Minibinder replacements against a transposase IS110-like protein

The target is the transposase IS110-like N-terminal domain-containing protein from Enterobacterales.

Target sequence: MQNISLIGIDLGKHSFHIHCQDKHGNALLRKKFSRTQLIHFLASCQAATVVMEACGGAHFMARRITDLGHEPKLISPQFVRSFVKSNKNDFVDAEAICEAASRPSMRFVQPKNEAHGCPA

Starting binder sequence: SEEEIIKLLRKRNRRLILEAYYEDLEARGEEPTEESEREMLRLIRESMESYVKKNLKIIRRARGQ

Predicted structure:
């Protein structure tokens, strides 16, 4: 049984790096996926909170994450950068997204959709 | 009904994985190959098997209760 509660995704041009945590904040999984592999992984998981930086493509991906039964949350990039101190590393970035999402005071960006309030 | 829900989930997973597959090809400027199509179809099939296996207790309660 997967105990994944929080999934941080670093959105690249061709690849997606994830960092998965349980509800206690323990790291469970770090993976690099193609878009196809990412969608397959999310389709196979029980519902979790999925967090990404609010950047290009994030809003489109958030709609797919919702379709797959997860709760997407977007974080302004400026709030993620404060958790990354050293060299750029895509897995470190995914972990930093999870760290930012775990702060009690974090305010998330609302995901956009094609039709405001459109039901499933 | 539970059967209708499973049918909708299968259709959803197939659609989303197919869309992602063609988006990957477009982003890379690539064409489908027999190998990549076979892998994509395997992922679609696996997604439904994994989902049902992991949620079997919930599905059975919905159907049997």

Every structure and binding effect described here is predicted by computation, not measured.

1. The first step makes D24T/L43F in the starting binder, the initial parent sequence. Asp24, on binder helix 1, hydrogen-bonds to target Arg35 and Thr36, while Leu43, on helix 2, rests against target His40. Predicted binding is far weaker, and the pair is dropped. The variant has no reliable placement, possibly because threonine cannot reproduce the aspartate's bonds, though either replacement could be responsible.

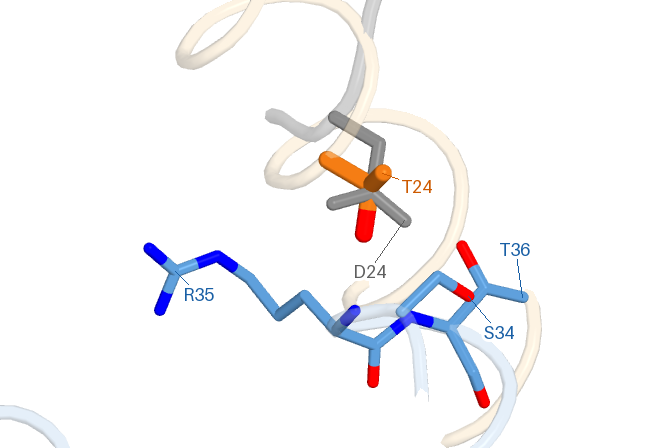
D24T overlaid on the parent pose near target Arg35 and Thr36, with the old side chain gray, the new orange and target residues blue. Here and below, any dashes link polar atoms that lie close in one sampled model; the text goes by what most predictions agree on, which may be fewer bonds.

2. A20E/Y21H alters helix 1, where Ala20 touches target Arg35 and Ile39, and both binder residues hydrogen-bond through their backbones to target Thr36. The pair is predicted to diminish binding greatly and is discarded. No dependable complex emerges; glutamate may crowd the alanine's space, but its effect is not isolated.

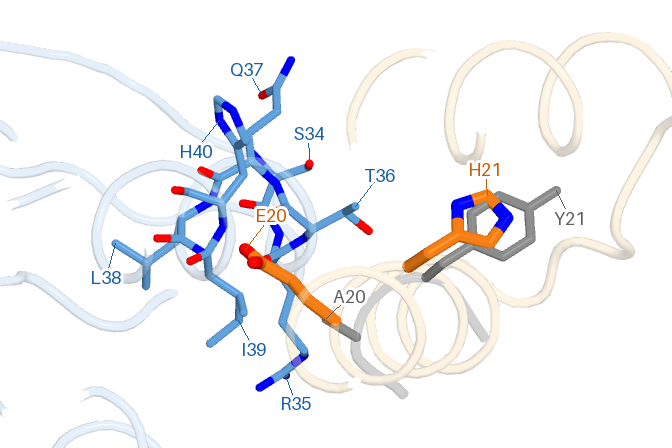
A20E/Y21H overlaid on the parent pose near target Arg35, Thr36 and Ile39.

3. Y21V changes only Tyr21, whose backbone bonds to target Thr36. Predicted binding is much weaker, so tyrosine stays. The binder's position becomes uncertain, which a backbone contact alone does not explain. Valine's low helix propensity may contribute.

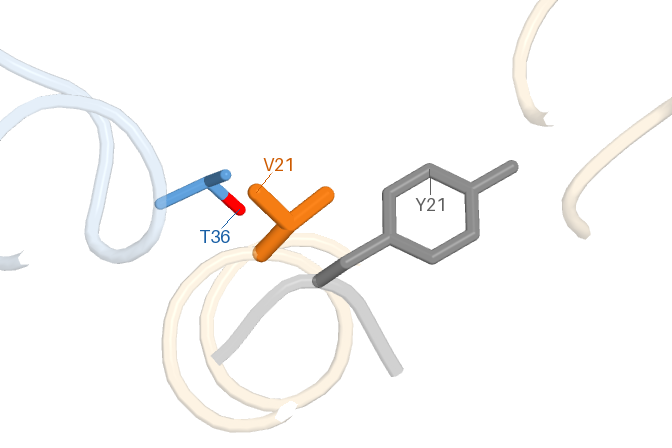
Y21V overlaid on the parent pose beside target Thr36.

4. In helix 2, E46Q/S50A replaces Glu46, which hydrogen-bonds to target His40, and Ser50, which grazes target Ser44. The parent sequence is retained, as predicted binding is far weaker. The variant cannot be placed with confidence. Perhaps the histidine prefers a charged partner, although this step cannot separate the replacements.

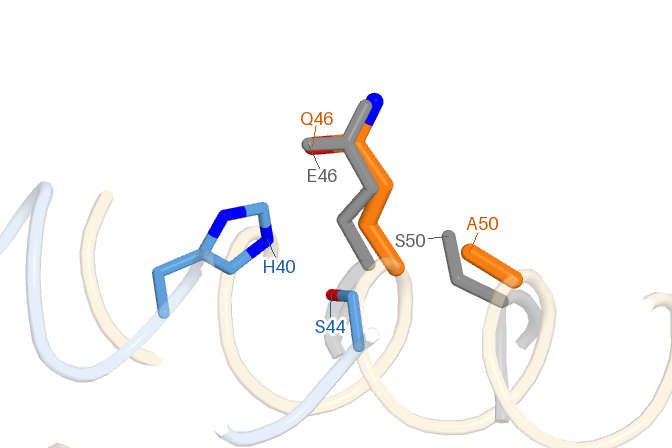
E46Q/S50A beside target His40 and Ser44.

5. D24L/A27E replaces the aspartate bonded to target Arg35 and Thr36, along with Ala27, which lies further along helix 1 and brushes target His14. This is predicted to diminish binding sharply and is not kept. No clear binding mode remains. Leucine's inability to form side-chain hydrogen bonds is a plausible, unisolated cause.

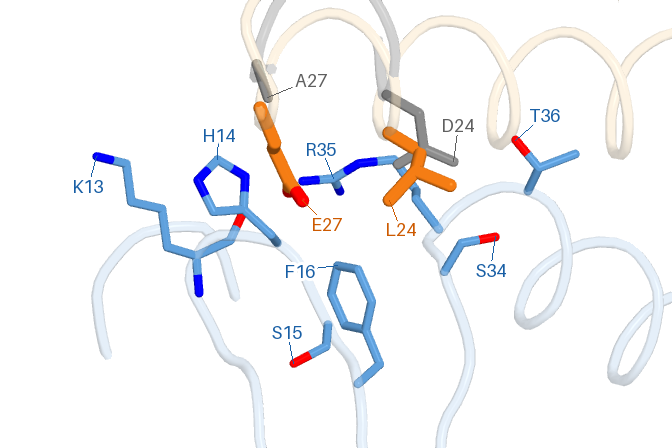
D24L/A27E overlaid on the parent pose near target His14, Arg35 and Thr36.

6. S50N/Y51F changes helix 2, where Ser50 and Tyr51 lightly touch target Ser44 and Ala43, respectively. The pair is predicted to boost binding and enters the parent sequence. Asn50 skims target His40 and Ser44, Phe51 still only grazes Ala43, and binder Glu19 loses its salt bridge to target Arg64. These contacts do not explain the gain.

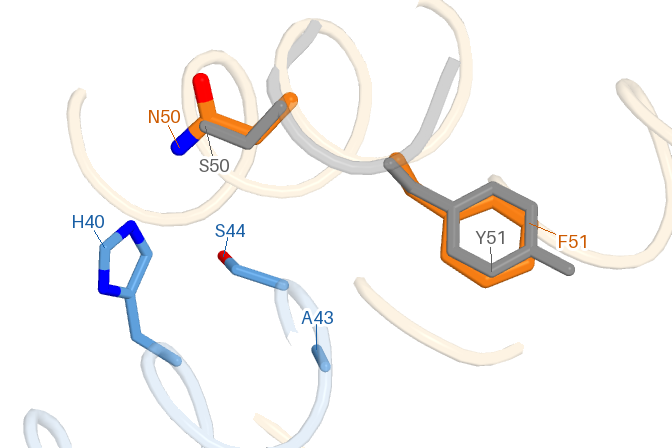
S50N/Y51F beside target His40, Ala43 and Ser44.

7. R12K replaces helix 1's Arg12, which hydrogen-bonds to the backbone of target Asp67 and leans on target Leu68. Predicted binding is far weaker, and arginine stays. Lys12 touches Asp67 but loses both the bond and the Leu68 contact, although binder Glu19 regains its salt bridge. Positive charge alone seems insufficient; arginine's longer reach and flat guanidinium group probably matter.

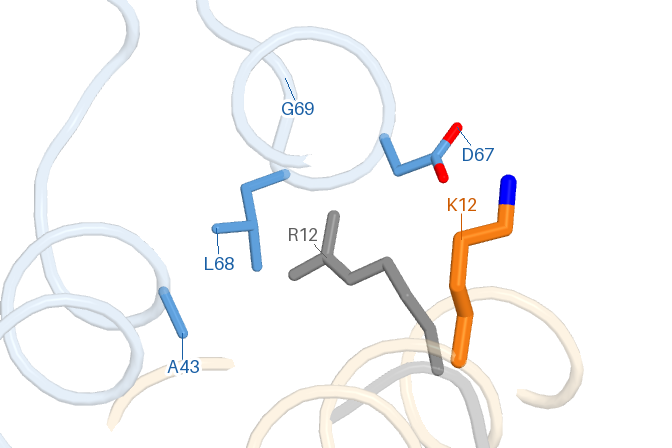
R12K near target Asp67 and Leu68.

8. I17F replaces Ile17, a helix 1 residue lying against target His40. This step is predicted to boost binding greatly and is carried forward. Phe17 reaches target Thr36, Ile39, His40 and Ala43, suggesting that the ring covers this helix face more fully. Binder Leu16 gains contact with target Arg64, Phe51 settles against target Ala43, and Asn50 bonds to the backbone of target Ser44. Meanwhile, binder Arg12, Ala20 and Tyr21 lose their links to target Leu68, Ile39 and Thr36, respectively.

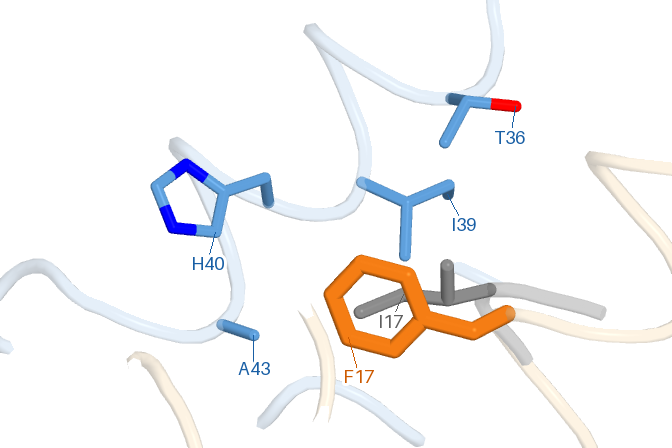
I17F beside target Thr36, Ile39, His40 and Ala43.

9. D24S/L43S puts serine in place of Asp24, now salt-bridged to target Arg35 and hydrogen-bonded to Thr36, and of Leu43, which meets target His40. With predicted binding much weaker, the parent sequence stands. The variant finds no reliable position, perhaps because serine supplies neither the aspartate's charge nor the leucine's nonpolar bulk.

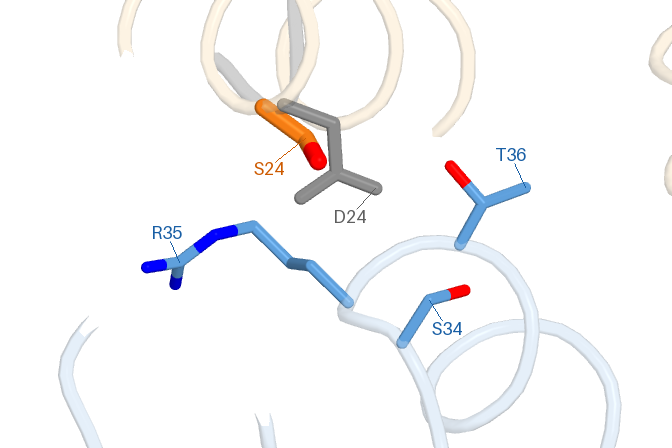
D24S overlaid on the parent pose near target Arg35 and Thr36.

10. G29E changes a binder loop glycine that has no persistent contact with the target. Predicted binding is about the same, and Gly29 is retained. Glu29 also makes no lasting contact, which probably explains the indifference.

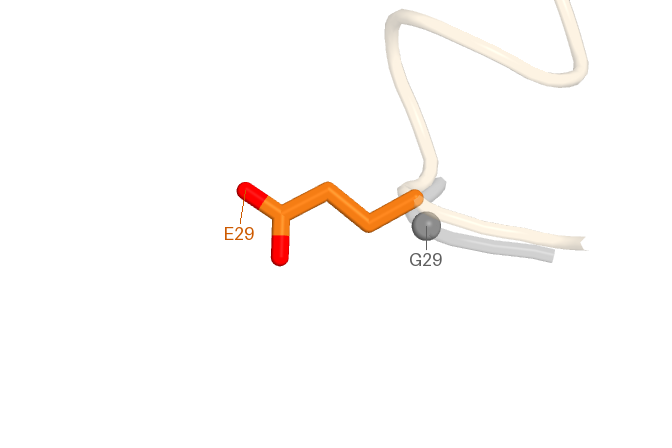
G29E, with no target residue close enough to draw.

11. A20K/K54E replaces Ala20, next to target Arg35, and Lys54 on helix 2. The lysine hydrogen-bonds to target His70 and the backbones of Leu42, Ala43, Cys45 and Leu68, while lying against target Gln46, Ala47 and Gly69. The pair is predicted to diminish binding severely and is dropped. The modelled complex is unreliable. Backbone carbonyls that suit lysine would likely repel glutamate, and Lys20 may repel Arg35; either could account for the loss.

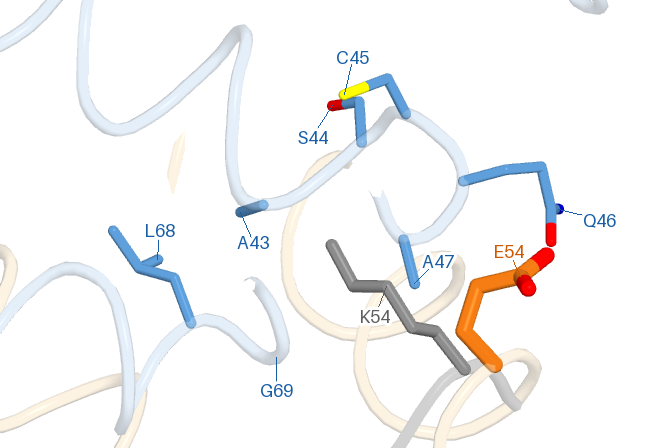
K54E overlaid on the parent pose near target Ala43, Cys45, Leu68 and Gly69.

12. N50A removes the binder asparagine that touches target Ser44 and bonds to its backbone. Predicted binding is essentially unchanged, and the parent sequence keeps Asn50. Ala50 maintains the contact without the hydrogen bond, so that bond appears dispensable.

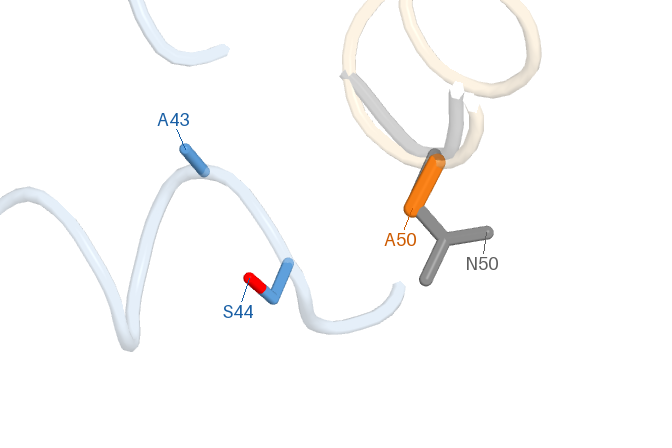
N50A beside target Ala43 and Ser44.

13. S47A takes the hydroxyl from helix 2's Ser47, which only skims target His40, Ala43 and Ser44. The result is far weaker predicted binding, so serine stays. No trustworthy placement is found. Such faint contacts do not explain the loss, though the hydroxyl may have a structural role.

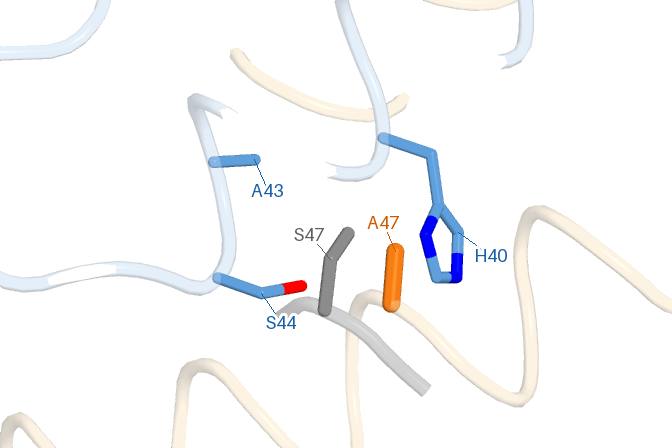
S47A near target His40, Ala43 and Ser44.

14. I5D/F51Y changes Ile5, a helix 1 residue with no stable target contact, and Phe51, which sits against target Ala43 and Leu68. Predicted binding holds about level, and neither replacement is adopted. Tyr51 keeps those contacts and hydrogen-bonds to the backbone of target Asp67, while binder Arg12 loses its bond there. One bond may simply offset the other.

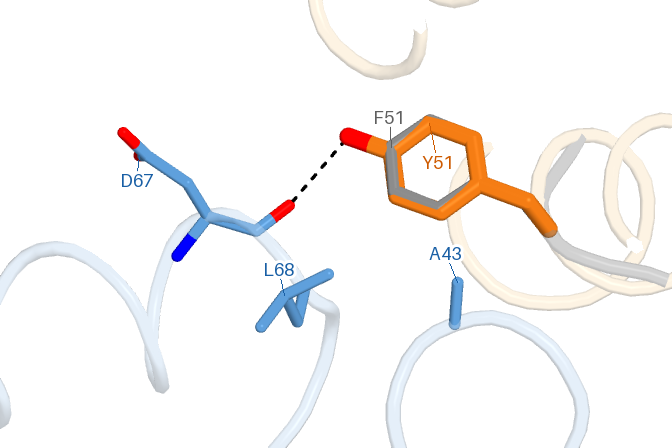
F51Y beside target Ala43, Asp67 and Leu68.

15. A27E/L43Y replaces Ala27, in faint contact with target His14, and Leu43, against target His40. There is little change in predicted binding, so the parent sequence remains. Glu27 forms a salt bridge with target Arg35, Tyr43 spreads over target Thr36, Gln37 and His40, and binder Ser47 gains firmer contact with target Ala43. The cost of shedding water may cancel these gains. Tolerance of Glu27 and an aromatic residue at 43 points toward Asp24 as the cause in steps 1 and 5, although the parent sequence differed.

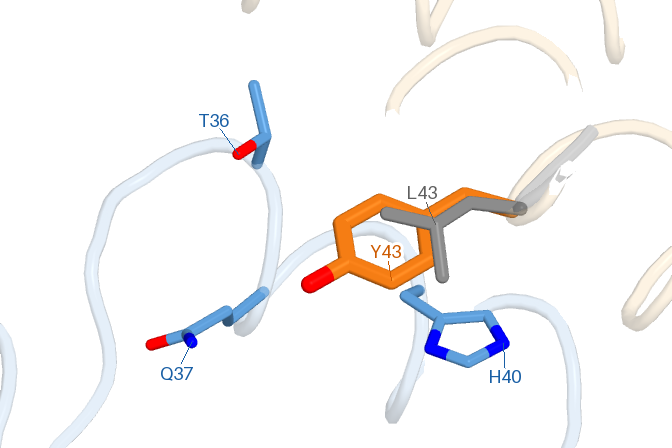
L43Y beside target Thr36, Gln37 and His40.

16. D24Y/R28Y replaces Asp24, the partner of target Arg35 and Thr36, and helix 1's Arg28, which now just brushes target His14. The pair is predicted to diminish binding greatly and is discarded. The binder again lacks a dependable position. Losing the compact carboxylate would fit every Asp24 variant, but none changes that residue alone.

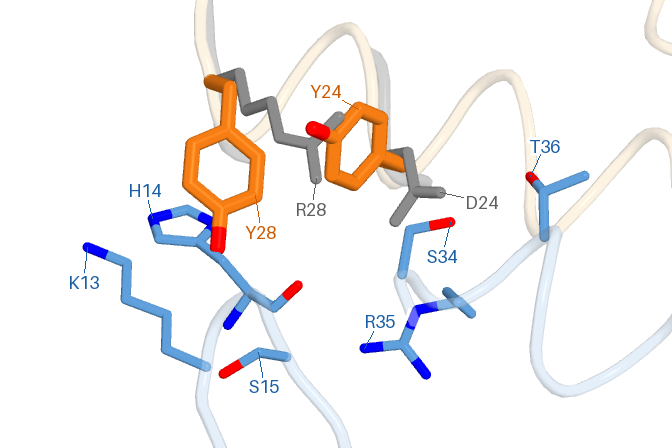
D24Y/R28Y overlaid on the parent pose near target His14, Arg35 and Thr36.

The best design overall carries I17F/S50N/Y51F. Its predicted binding is far stronger than that of the starting binder, and its interface is modelled with confidence.

Final binder sequence: SEEEIIKLLRKRNRRLFLEAYYEDLEARGEEPTEESEREMLRLIRESMENFVKKNLKIIRRARGQ

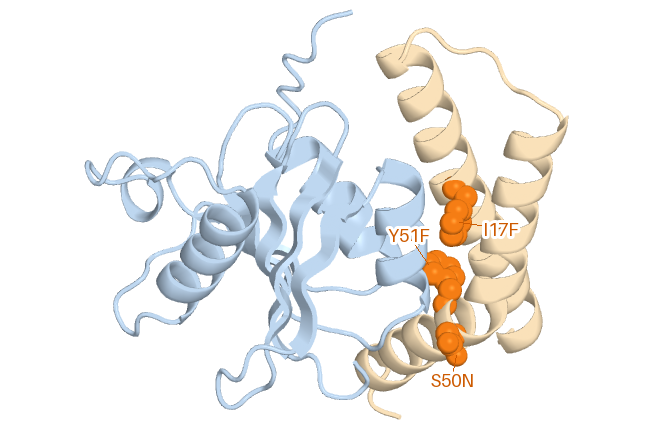
The final complex, with the target pale blue, the binder pale orange and the I17F/S50N/Y51F side chains as orange spheres.

On binder helix 1, the predictions favor phenylalanine at 17, covering target Thr36, Ile39, His40 and Ala43, and arginine at 12, bonded to the backbone of target Asp67. They also appear to favor aspartate at 24 for target Arg35 and Thr36, and a small residue at 20, though both inferences rest on paired replacements. In the final model, binder Glu19 and Glu23 pair with target Arg64, Glu23 also with Arg35, and binder Arg15 with Asp67, while binder Leu16 contacts target Leu68. These supporting positions are untested.

On helix 2, the predictions favor serine at 47 and, less certainly, lysine at 54 among the target's backbone carbonyls and glutamate at 46 beside target His40. An aromatic ring at 51 suits target Ala43 and Leu68. There is latitude for leucine or tyrosine at 43, asparagine or alanine at 50, and acidic residues at 5 and 29. The replacements to avoid are R12K, Y21V and S47A, and probably any that remove Asp24, put a long charged side chain at 20 or reverse the charge at 54.